# Design review: a minibinder for a bacterial methylated-DNA–protein-cysteine methyltransferase

An arginine on a target helix was the most distinctive residue of this site, offering a positive charge for acidic side chains and a long stem for aromatic rings to lie against. The target was a bacterial methylated-DNA–protein-cysteine methyltransferase, a DNA repair protein, and the binder was a helical miniprotein of 64 residues. All structures were computed, so every effect on binding described here is a prediction rather than a measurement.

Target sequence: MYYMTKNTPAGELLLTSDGKNVTGIHWQSFKRCPVVSPDWIEDETVFQEPLKQLDEYFQGKRRTFTFPYTFHGTDFQKRVWHALEHIPYGETSSYQKIASSIGKPHAVRAVGTAIGSNPISIAVPCHRVLRTDGGLGGYAGGLASKRLLLRTEEV

Starting binder: QEDELDAEQYFTLAEIMEKLLKSLGIKDEKKQKKYIDEFFDRVDDDKELRKFMLKFLKEYKKAQ

Predicted complex (target, then binder):
């Protein structure tokens, strides 16, 4: 496992990779942020493209991410995370809309929990999911980070 | 916390509840959603019910 840490305007990130794909972009403030294992290798060079794209995003110059990433999780989690990928930059969705989009309109609590476990923050846009009443709901990086990401996208 | 449900556990319970409601003749989706939401409000608010549901899910998974 390769890793690095990165400061952003929205908070501190832990990036992880298997050498081919980004496997994680985690807020270090999140209580379930992975703990770096002694056998992990700190190597910024593995992350050159993700770092460039994150910088461009926070500069307002990038709307979509194209670096390779892969999901590790249950089949249900992956269905939810793939549904998140379809929420356009500058737009929002709701927990109910995500649940309905995967054919499971009664599974809103399960969807919310899976969204909160999104392994690839920012690039997989869980920050774009709001409550039906327009409330922010939750966010792994905290609501200040969520608001900043939404403001970056002019929402 | 060790007594919190994960996404898969919530999903399994939602599927069980949907099947139960249909078997009881409750086919209206709005009514199904209301019952399922109320059930999960109770599970989220009641630690002892949450612990019971976690034990139930462990046994349910063994029977699959």
């Amino acid at each position: 496992m390769y890793y690095m840490t990165k400061n952003t305007p929205a908070g501190e990130l832990l990036l992880t990779s298997d050498g081919k794909n980004v496997t994680g972009i985690h807020w270090q403030s999140f209580k379930r942020c992975p703990v770096v294992s002694p056998d992990w290798i700190e190597d910024e060079t593995v992350f050159q493209e993700p770092l460039k794209q994150l910088d461009e995003y926070f500069q307002g110059k990038r709307r979509t991410f194209t670096f390779p990433y892969t999901f590790h999780g249950t089949d249900f989690q992956k269905r939810v995370w793939h549904a998140l990928e379809h929420i356009p930059y500058g737009e929002t969705s709701s927990y109910q809309k995500i649940a309905s989009s995967i054919g499971k309109p009664h599974a809103v609590r399960a969807v919310g929990t899976a969204i909160g476990s999104n392994p690839i923050s920012i690039a997989v846009p869980c920050h774009r999911v709001l409550r039906t009443d327009g409330g922010l709901g939750g966010y792994a990086g905290g609501l200040a980070s969520k608001r900043l990401l939404l403001r970056t996208e002019e929402v | 916390q060790e007594d919190e449900l994960d996404a898969e556990q919530y999903f399994t319970l939602a599927e069980i509840m949907e099947k139960l409601l249909k078997s009881l003749g409750i086919k209206d989706e709005k009514k199904q959603k209301k019952y399922i939401d109320e059930f999960f409000d109770r599970v989220d608010d009641d630690k002892e019910l949450r612990k019971f549901m976690l034990k139930f899910l462990k046994e349910y998974k063994k029977a699959q």

In the starting model, the binder's first helix laid Ala7, Tyr10 and Phe11 across a target patch that included Phe76, Ala107, Ala110 and Thr113. Its second helix met the arginine, target Arg109, with Phe40, Asp41 and Asp44.

## 1. Glu8→Asp

Binder Glu8, in the first helix, formed a hydrogen bond with Thr74 in a target loop. Shortening it was predicted to be helpful, and the mutation was carried forward. Asp8 kept the bond and also packed against that threonine, suggesting that the shorter acid fitted more snugly. Binder Ala14 meanwhile eased away from target Ala107.

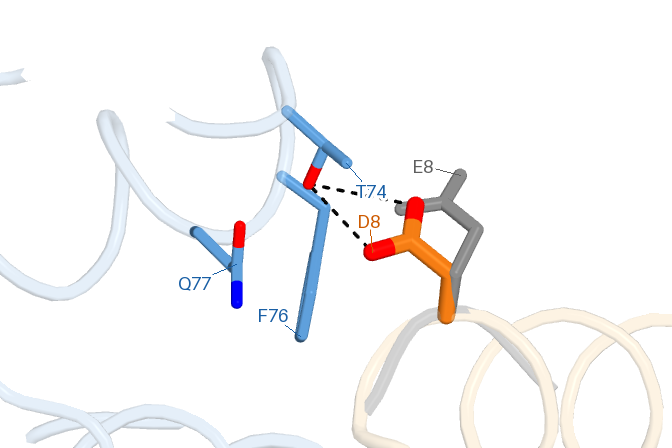
Glu8→Asp near target Thr74, Phe76 and Gln77, with the old side chain in gray, the new one in orange and target residues in blue. The close-ups each come from a single predicted structure, whose polar contacts are dashed; only those that persist from model to model count as bonds in the text.

## 2. Asp8→Ala

This candidate removed the carboxylate with which binder Asp8 bonded to target Thr74. The result was a large predicted loss against the best design so far, and the binder could not be placed reliably. A methyl group cannot accept a hydrogen bond, so that polar link probably helped to position the helix.

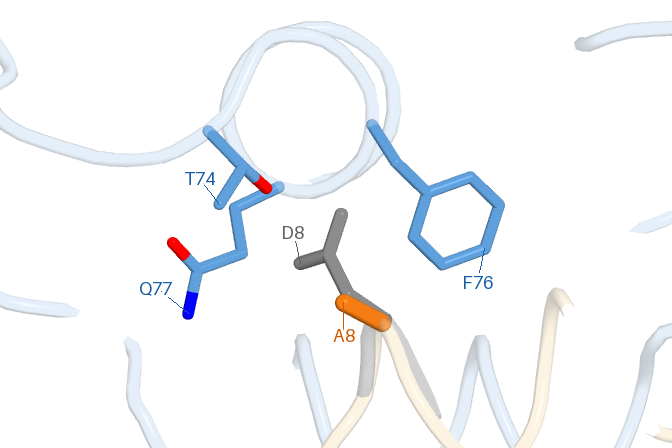
Asp8→Ala beside target Thr74, Phe76 and Gln77.

## 3. Glu29→Asn + Asp41→Phe

In the binder's second helix, Glu29 grazed target His106 and Asp41 formed a salt bridge with target Arg109. Replacing both was computed to be strongly unfavorable, and no dependable pose emerged. Trading the arginine's charged partner for a bulky ring was a plausible cause, although neither mutation was tested alone.

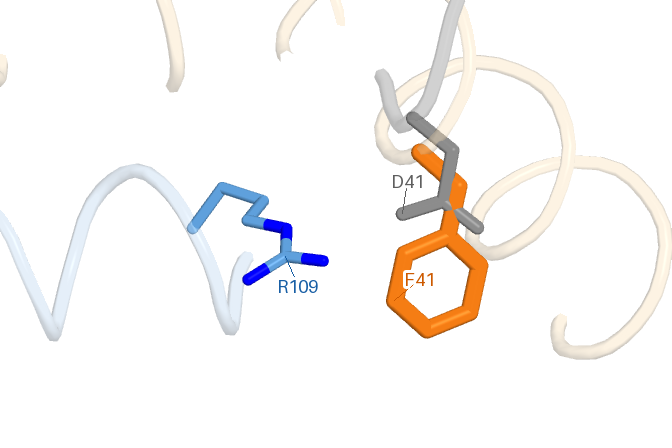
Asp41→Phe beside target Arg109.

## 4. Glu4→Trp + Leu5→Asn

In the binder's N-terminal loop, Glu4 made salt bridges with target Lys31 and Arg32, while Leu5 brushed target Thr113. Predicted affinity decreased sharply with these mutations, and the binding mode became uncertain. Tryptophan could not replace the charge pairing, which may have untethered the loop, but losing the leucine could also have mattered.

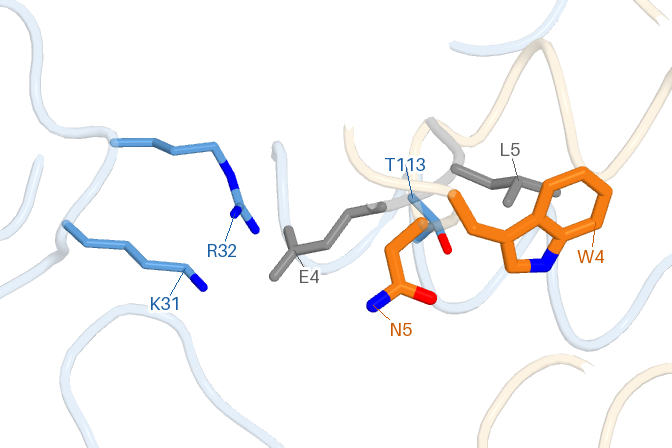
Glu4→Trp + Leu5→Asn laid onto the earlier design's pose, with target Lys31, Arg32 and Thr113.

## 5. Tyr10→Phe + Lys33→Trp

Binder Tyr10 rested on target Arg109, Ala110 and Thr113, and binder Lys33, in the second helix, skimmed target Gln96, His106 and Val108. The pair was predicted to be very harmful, leaving no trustworthy pose. Either the missing hydroxyl or the bulk of an indole near the target loop could have been responsible.

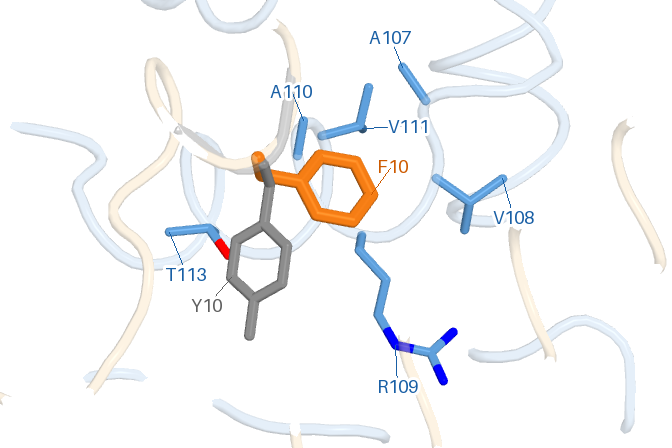
Tyr10→Phe laid onto the earlier design's pose, among target residues including Arg109, Ala110 and Thr113.

## 6. Ala7→Lys + Ala14→Val

On the binder's first helix, Ala7 nestled against target Phe76, Thr113 and Ala114, while Ala14 only just reached target His106 and Ala107. Enlarging both brought a large predicted loss, with no convincing placement of the binder. The likelier cause was a long, charged lysine in a largely nonpolar space that had held a methyl group, though its effect was not isolated.

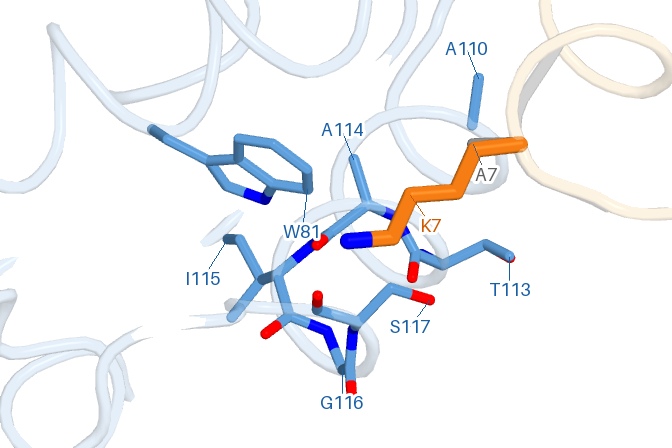
Ala7→Lys laid onto the earlier design's pose, near target residues including Trp81, Thr113 and Ala114.

## 7. Leu5→His

Leu5, in the binder's loop, had only a glancing contact with target Thr113. With histidine there, the modelled interaction got much weaker. His5 found no steady partner, and binder Glu4 gave up its salt bridges with target Lys31 and Arg32 to lie against target Gln77. Binder Asp3 paired with target Arg32 instead, and binder Ala14 settled onto target Ala107. The leucine may have mattered more for the loop's shape than for direct contact.

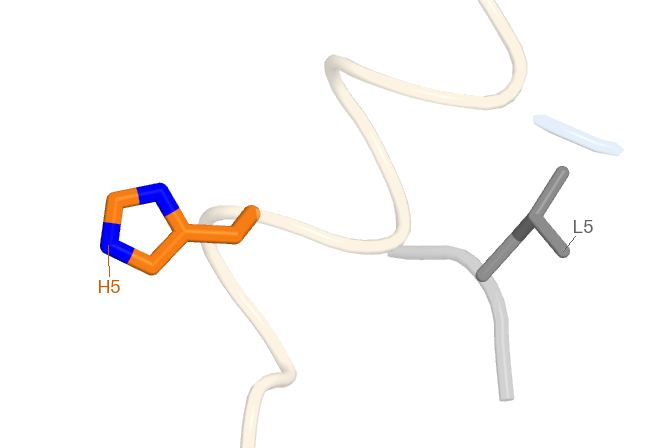
Leu5→His, with the old binder laid onto the new pose and no target residue close enough to be drawn.

## 8. Ala14→Val + Glu15→Tyr

Binder Ala14 lay at the fringe of target His106 and Ala107, and its neighbor Glu15 formed a salt bridge with target Lys104. The combination was computed to be unfavorable. Val14 packed against the histidine and alanine, but Tyr15 made no lasting contact. Binder Glu18 also replaced binder Gln32 as the hydrogen-bond partner of target His106. The added packing apparently did not repay the lost charge pair.

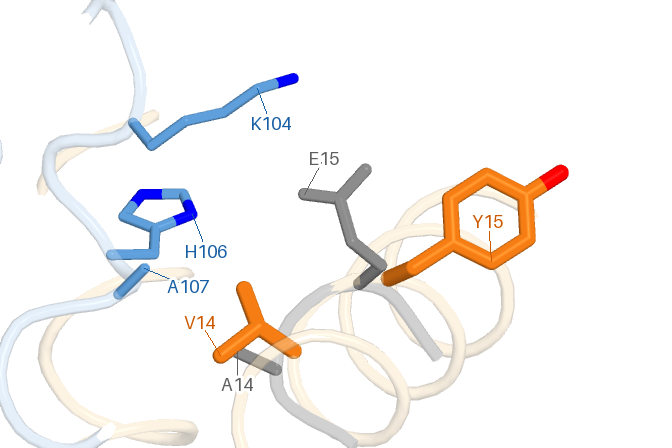
Ala14→Val + Glu15→Tyr beside target Lys104, His106 and Ala107.

## 9. Phe11→Val

The ring of binder Phe11 lay against target Phe76, Lys104 and Ala107. Predicted affinity decreased greatly with valine, and the complex had no reliable arrangement. A short, branched side chain probably could not span the gap between the target's phenylalanine and the nearby loop, and valine also suits helices less well.

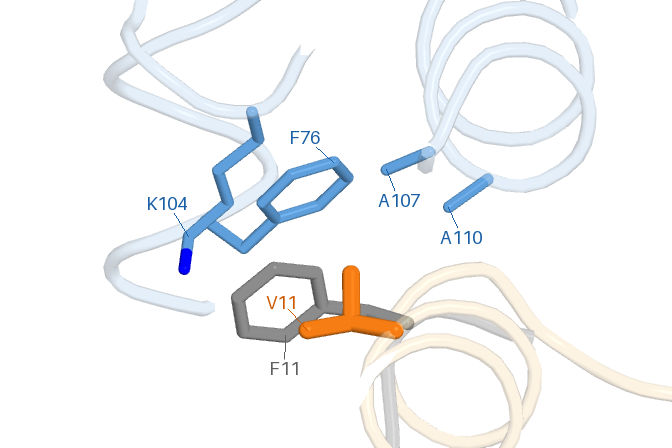
Phe11→Val among target Phe76, Lys104, Ala107 and Ala110.

## 10. Asp44→Ala + Lys55→Glu

Binder Asp44 made a salt bridge with target Arg109, whereas Lys55, in the binder's third helix, had no stable target contact. This candidate was predicted to be harmful. Ala44 scarcely reached the arginine and Glu55 found no partner, although binder Ala14 gained packing with target Ala107. The missing salt bridge was the simplest explanation, but the two effects were not separated.

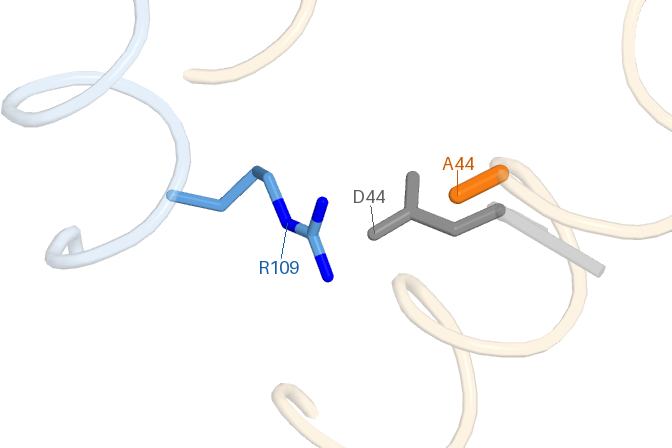
Asp44→Ala beside target Arg109.

## 11. Leu5→Ile + Glu29→Arg

Both binder residues touched the target lightly, Leu5 at target Thr113 and Glu29 at target His106. Mutating them was computed to be highly unfavorable, and the pose became unreliable. Such faint contacts did not explain the result, though altered branching in the loop or a new positive charge near a basic surface might have contributed.

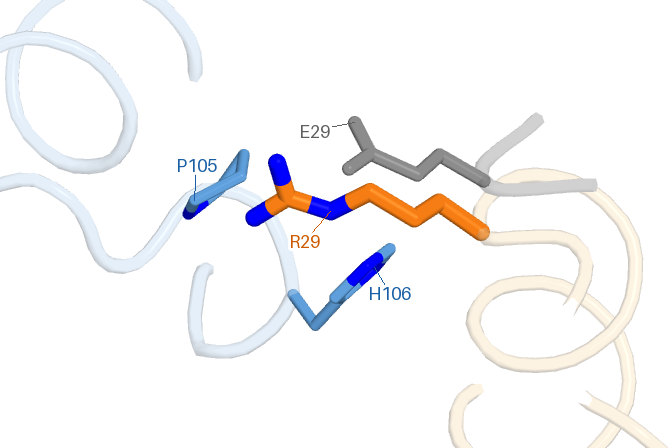
Glu29→Arg near target Pro105 and His106.

## 12. Asp8→Glu + Tyr10→Leu

Binder Asp8 bonded to and packed against target Thr74, while binder Tyr10 covered target Arg109, Ala110 and Thr113. The pair was predicted to be harmless, but offered no gain and was not kept. Glu8 only grazed its threonine, Leu10 retained the tyrosine's partners, and binder Ala14 packed against target Ala107. An aromatic ring therefore seemed dispensable at position 10, at least in this combination.

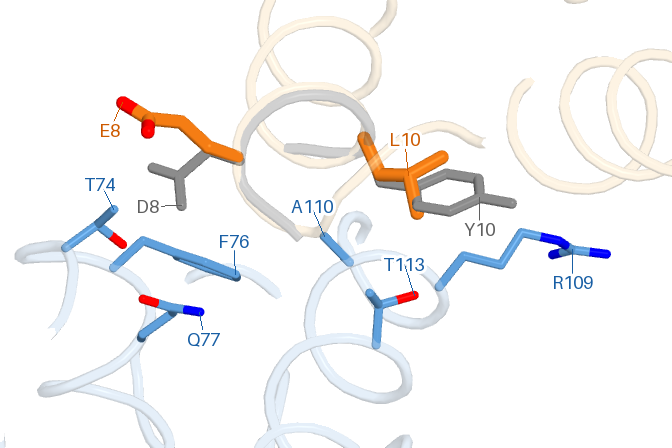
Asp8→Glu + Tyr10→Leu with target residues including Thr74, Arg109, Ala110 and Thr113.

## 13. Lys33→Ala + Lys55→Glu

Binder Lys33 lightly touched target Gln96, His106 and Val108, and binder Lys55 had no steady partner on the target. Replacing both gave a large predicted gain, and this became the best design so far. Ala33 brushed target Pro105, while Glu55 still made no lasting contact.

Elsewhere, binder Glu15 added packing with target Lys104 and a hydrogen bond to target His106, and binder Ala14 closed onto target Ala107. The links from binder Glu4 to target Lys31 and from binder Gln32 to target His106 disappeared. Removing the lysines may have eased crowding or repulsion at this basic site, but neither mutation could be credited alone.

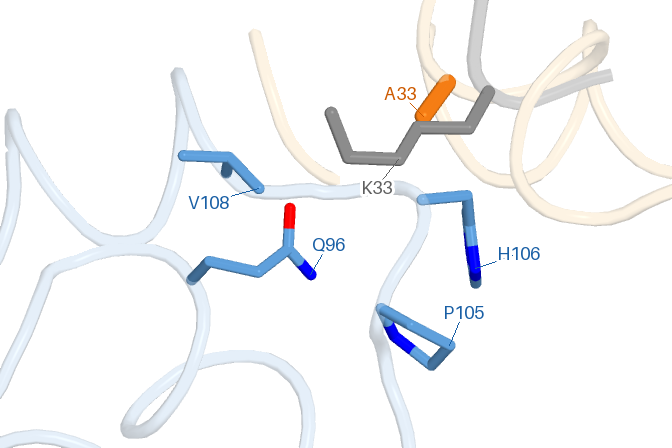
Lys33→Ala near target Gln96, Pro105, His106 and Val108.

## 14. Ala33→Ile + Phe40→Ile

In the binder's second helix, Ala33 just reached target Pro105 and Phe40 lay against target Arg109. With isoleucine at both positions, the modelled interaction got far weaker. Ile33 packed against target Pro105 and His106, and Ile40 still met the arginine. However, binder Glu15 lost its new packing and hydrogen bond, and binder Asp37 lost a backbone hydrogen bond with target Arg109. The branched side chains may have shifted the binder out of its close fit.

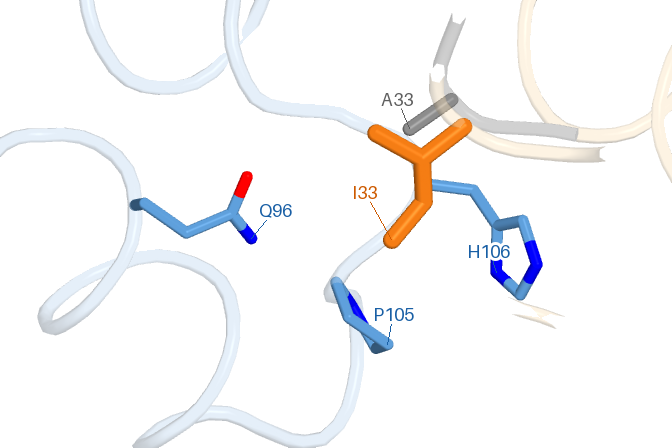
Ala33→Ile near target Gln96, Pro105 and His106.

## 15. Asp8→Glu + Tyr10→Met

Binder Asp8 still engaged target Thr74, and binder Tyr10 still rested on target Arg109, Ala110 and Thr113. This pairing produced a large predicted loss. Glu8 and Met10 kept the same contacts, which left the result unexplained. Methionine's flexibility might have cost more than leucine's, but the background had also changed since candidate 12.

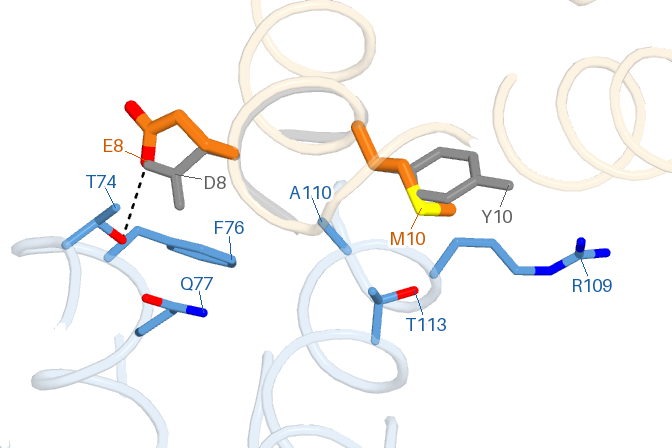
Asp8→Glu + Tyr10→Met with target residues including Thr74, Arg109, Ala110 and Thr113.

## 16. Ala14→Ser + Asp37→Asn

Binder Ala14 packed against target Ala107, while Asp37, in the binder's second helix, held target Arg109 through a salt bridge and a backbone hydrogen bond. Predicted affinity increased, and both mutations were kept. Ser14 preserved the packing, and Asn37 formed a hydrogen bond with the arginine. A neutral amide may have sufficed because binder Asp41 and Asp44 still supplied charge, although the contacts did not reveal the source of the gain.

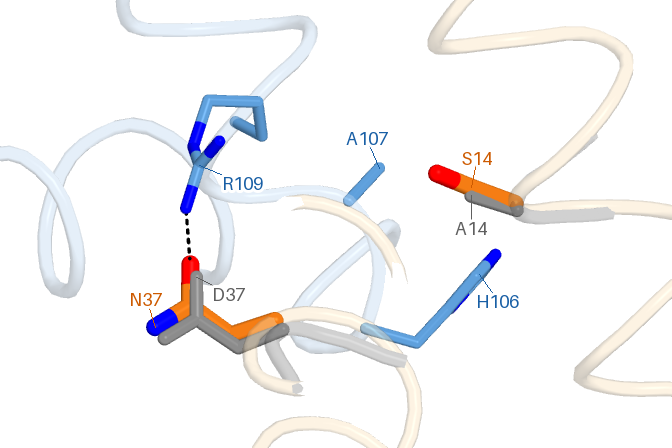
Ala14→Ser + Asp37→Asn beside target His106, Ala107 and Arg109.

## The final design and what the predictions favor

Candidate 16 was the best overall, a large predicted gain over the start with a confidently modelled interface. It carried Glu8→Asp + Ala14→Ser + Lys33→Ala + Asp37→Asn + Lys55→Glu.

Final binder: QEDELDADQYFTLSEIMEKLLKSLGIKDEKKQAKYINEFFDRVDDDKELRKFMLEFLKEYKKAQ

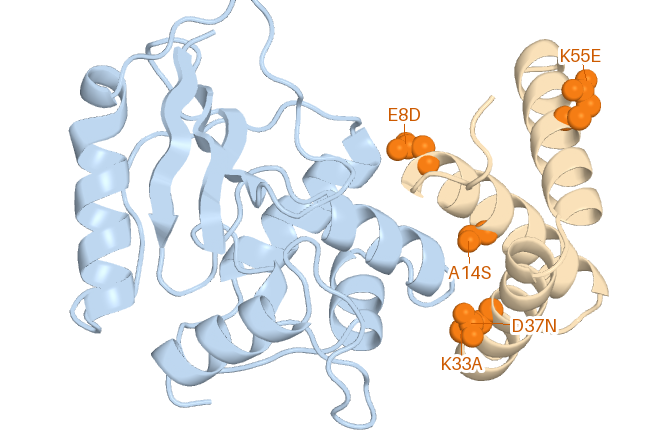
The final complex, with the target in pale blue, the binder in pale orange and side chains that differ from the start as orange spheres.

On the binder's first helix, the predictions favored a small Ala7 and an aromatic Phe11 against target Phe76, a short acid at position 8 for target Thr74, and Glu15 for target Lys104 and His106. Binder position 10 suited tyrosine, with leucine tolerated in one combination, and position 14 suited alanine or serine. On the second helix, they favored surrounding target Arg109 with Phe40, the acids Asp41 and Asp44, and a hydrogen-bonding residue at position 37. They also favored a small residue at binder position 33, introduced together with Glu55, and an intact Glu4 and Leu5 in the loop near target Arg32.

The clearest things to avoid in the binder were removing the acid at position 8, shrinking Phe11 and placing histidine at position 5, each predicted to be very harmful alone. Paired mutations argued less directly against bulk at positions 7 and 33, and against giving up the acids at positions 4, 15, 29, 41 and 44 on this positively charged site.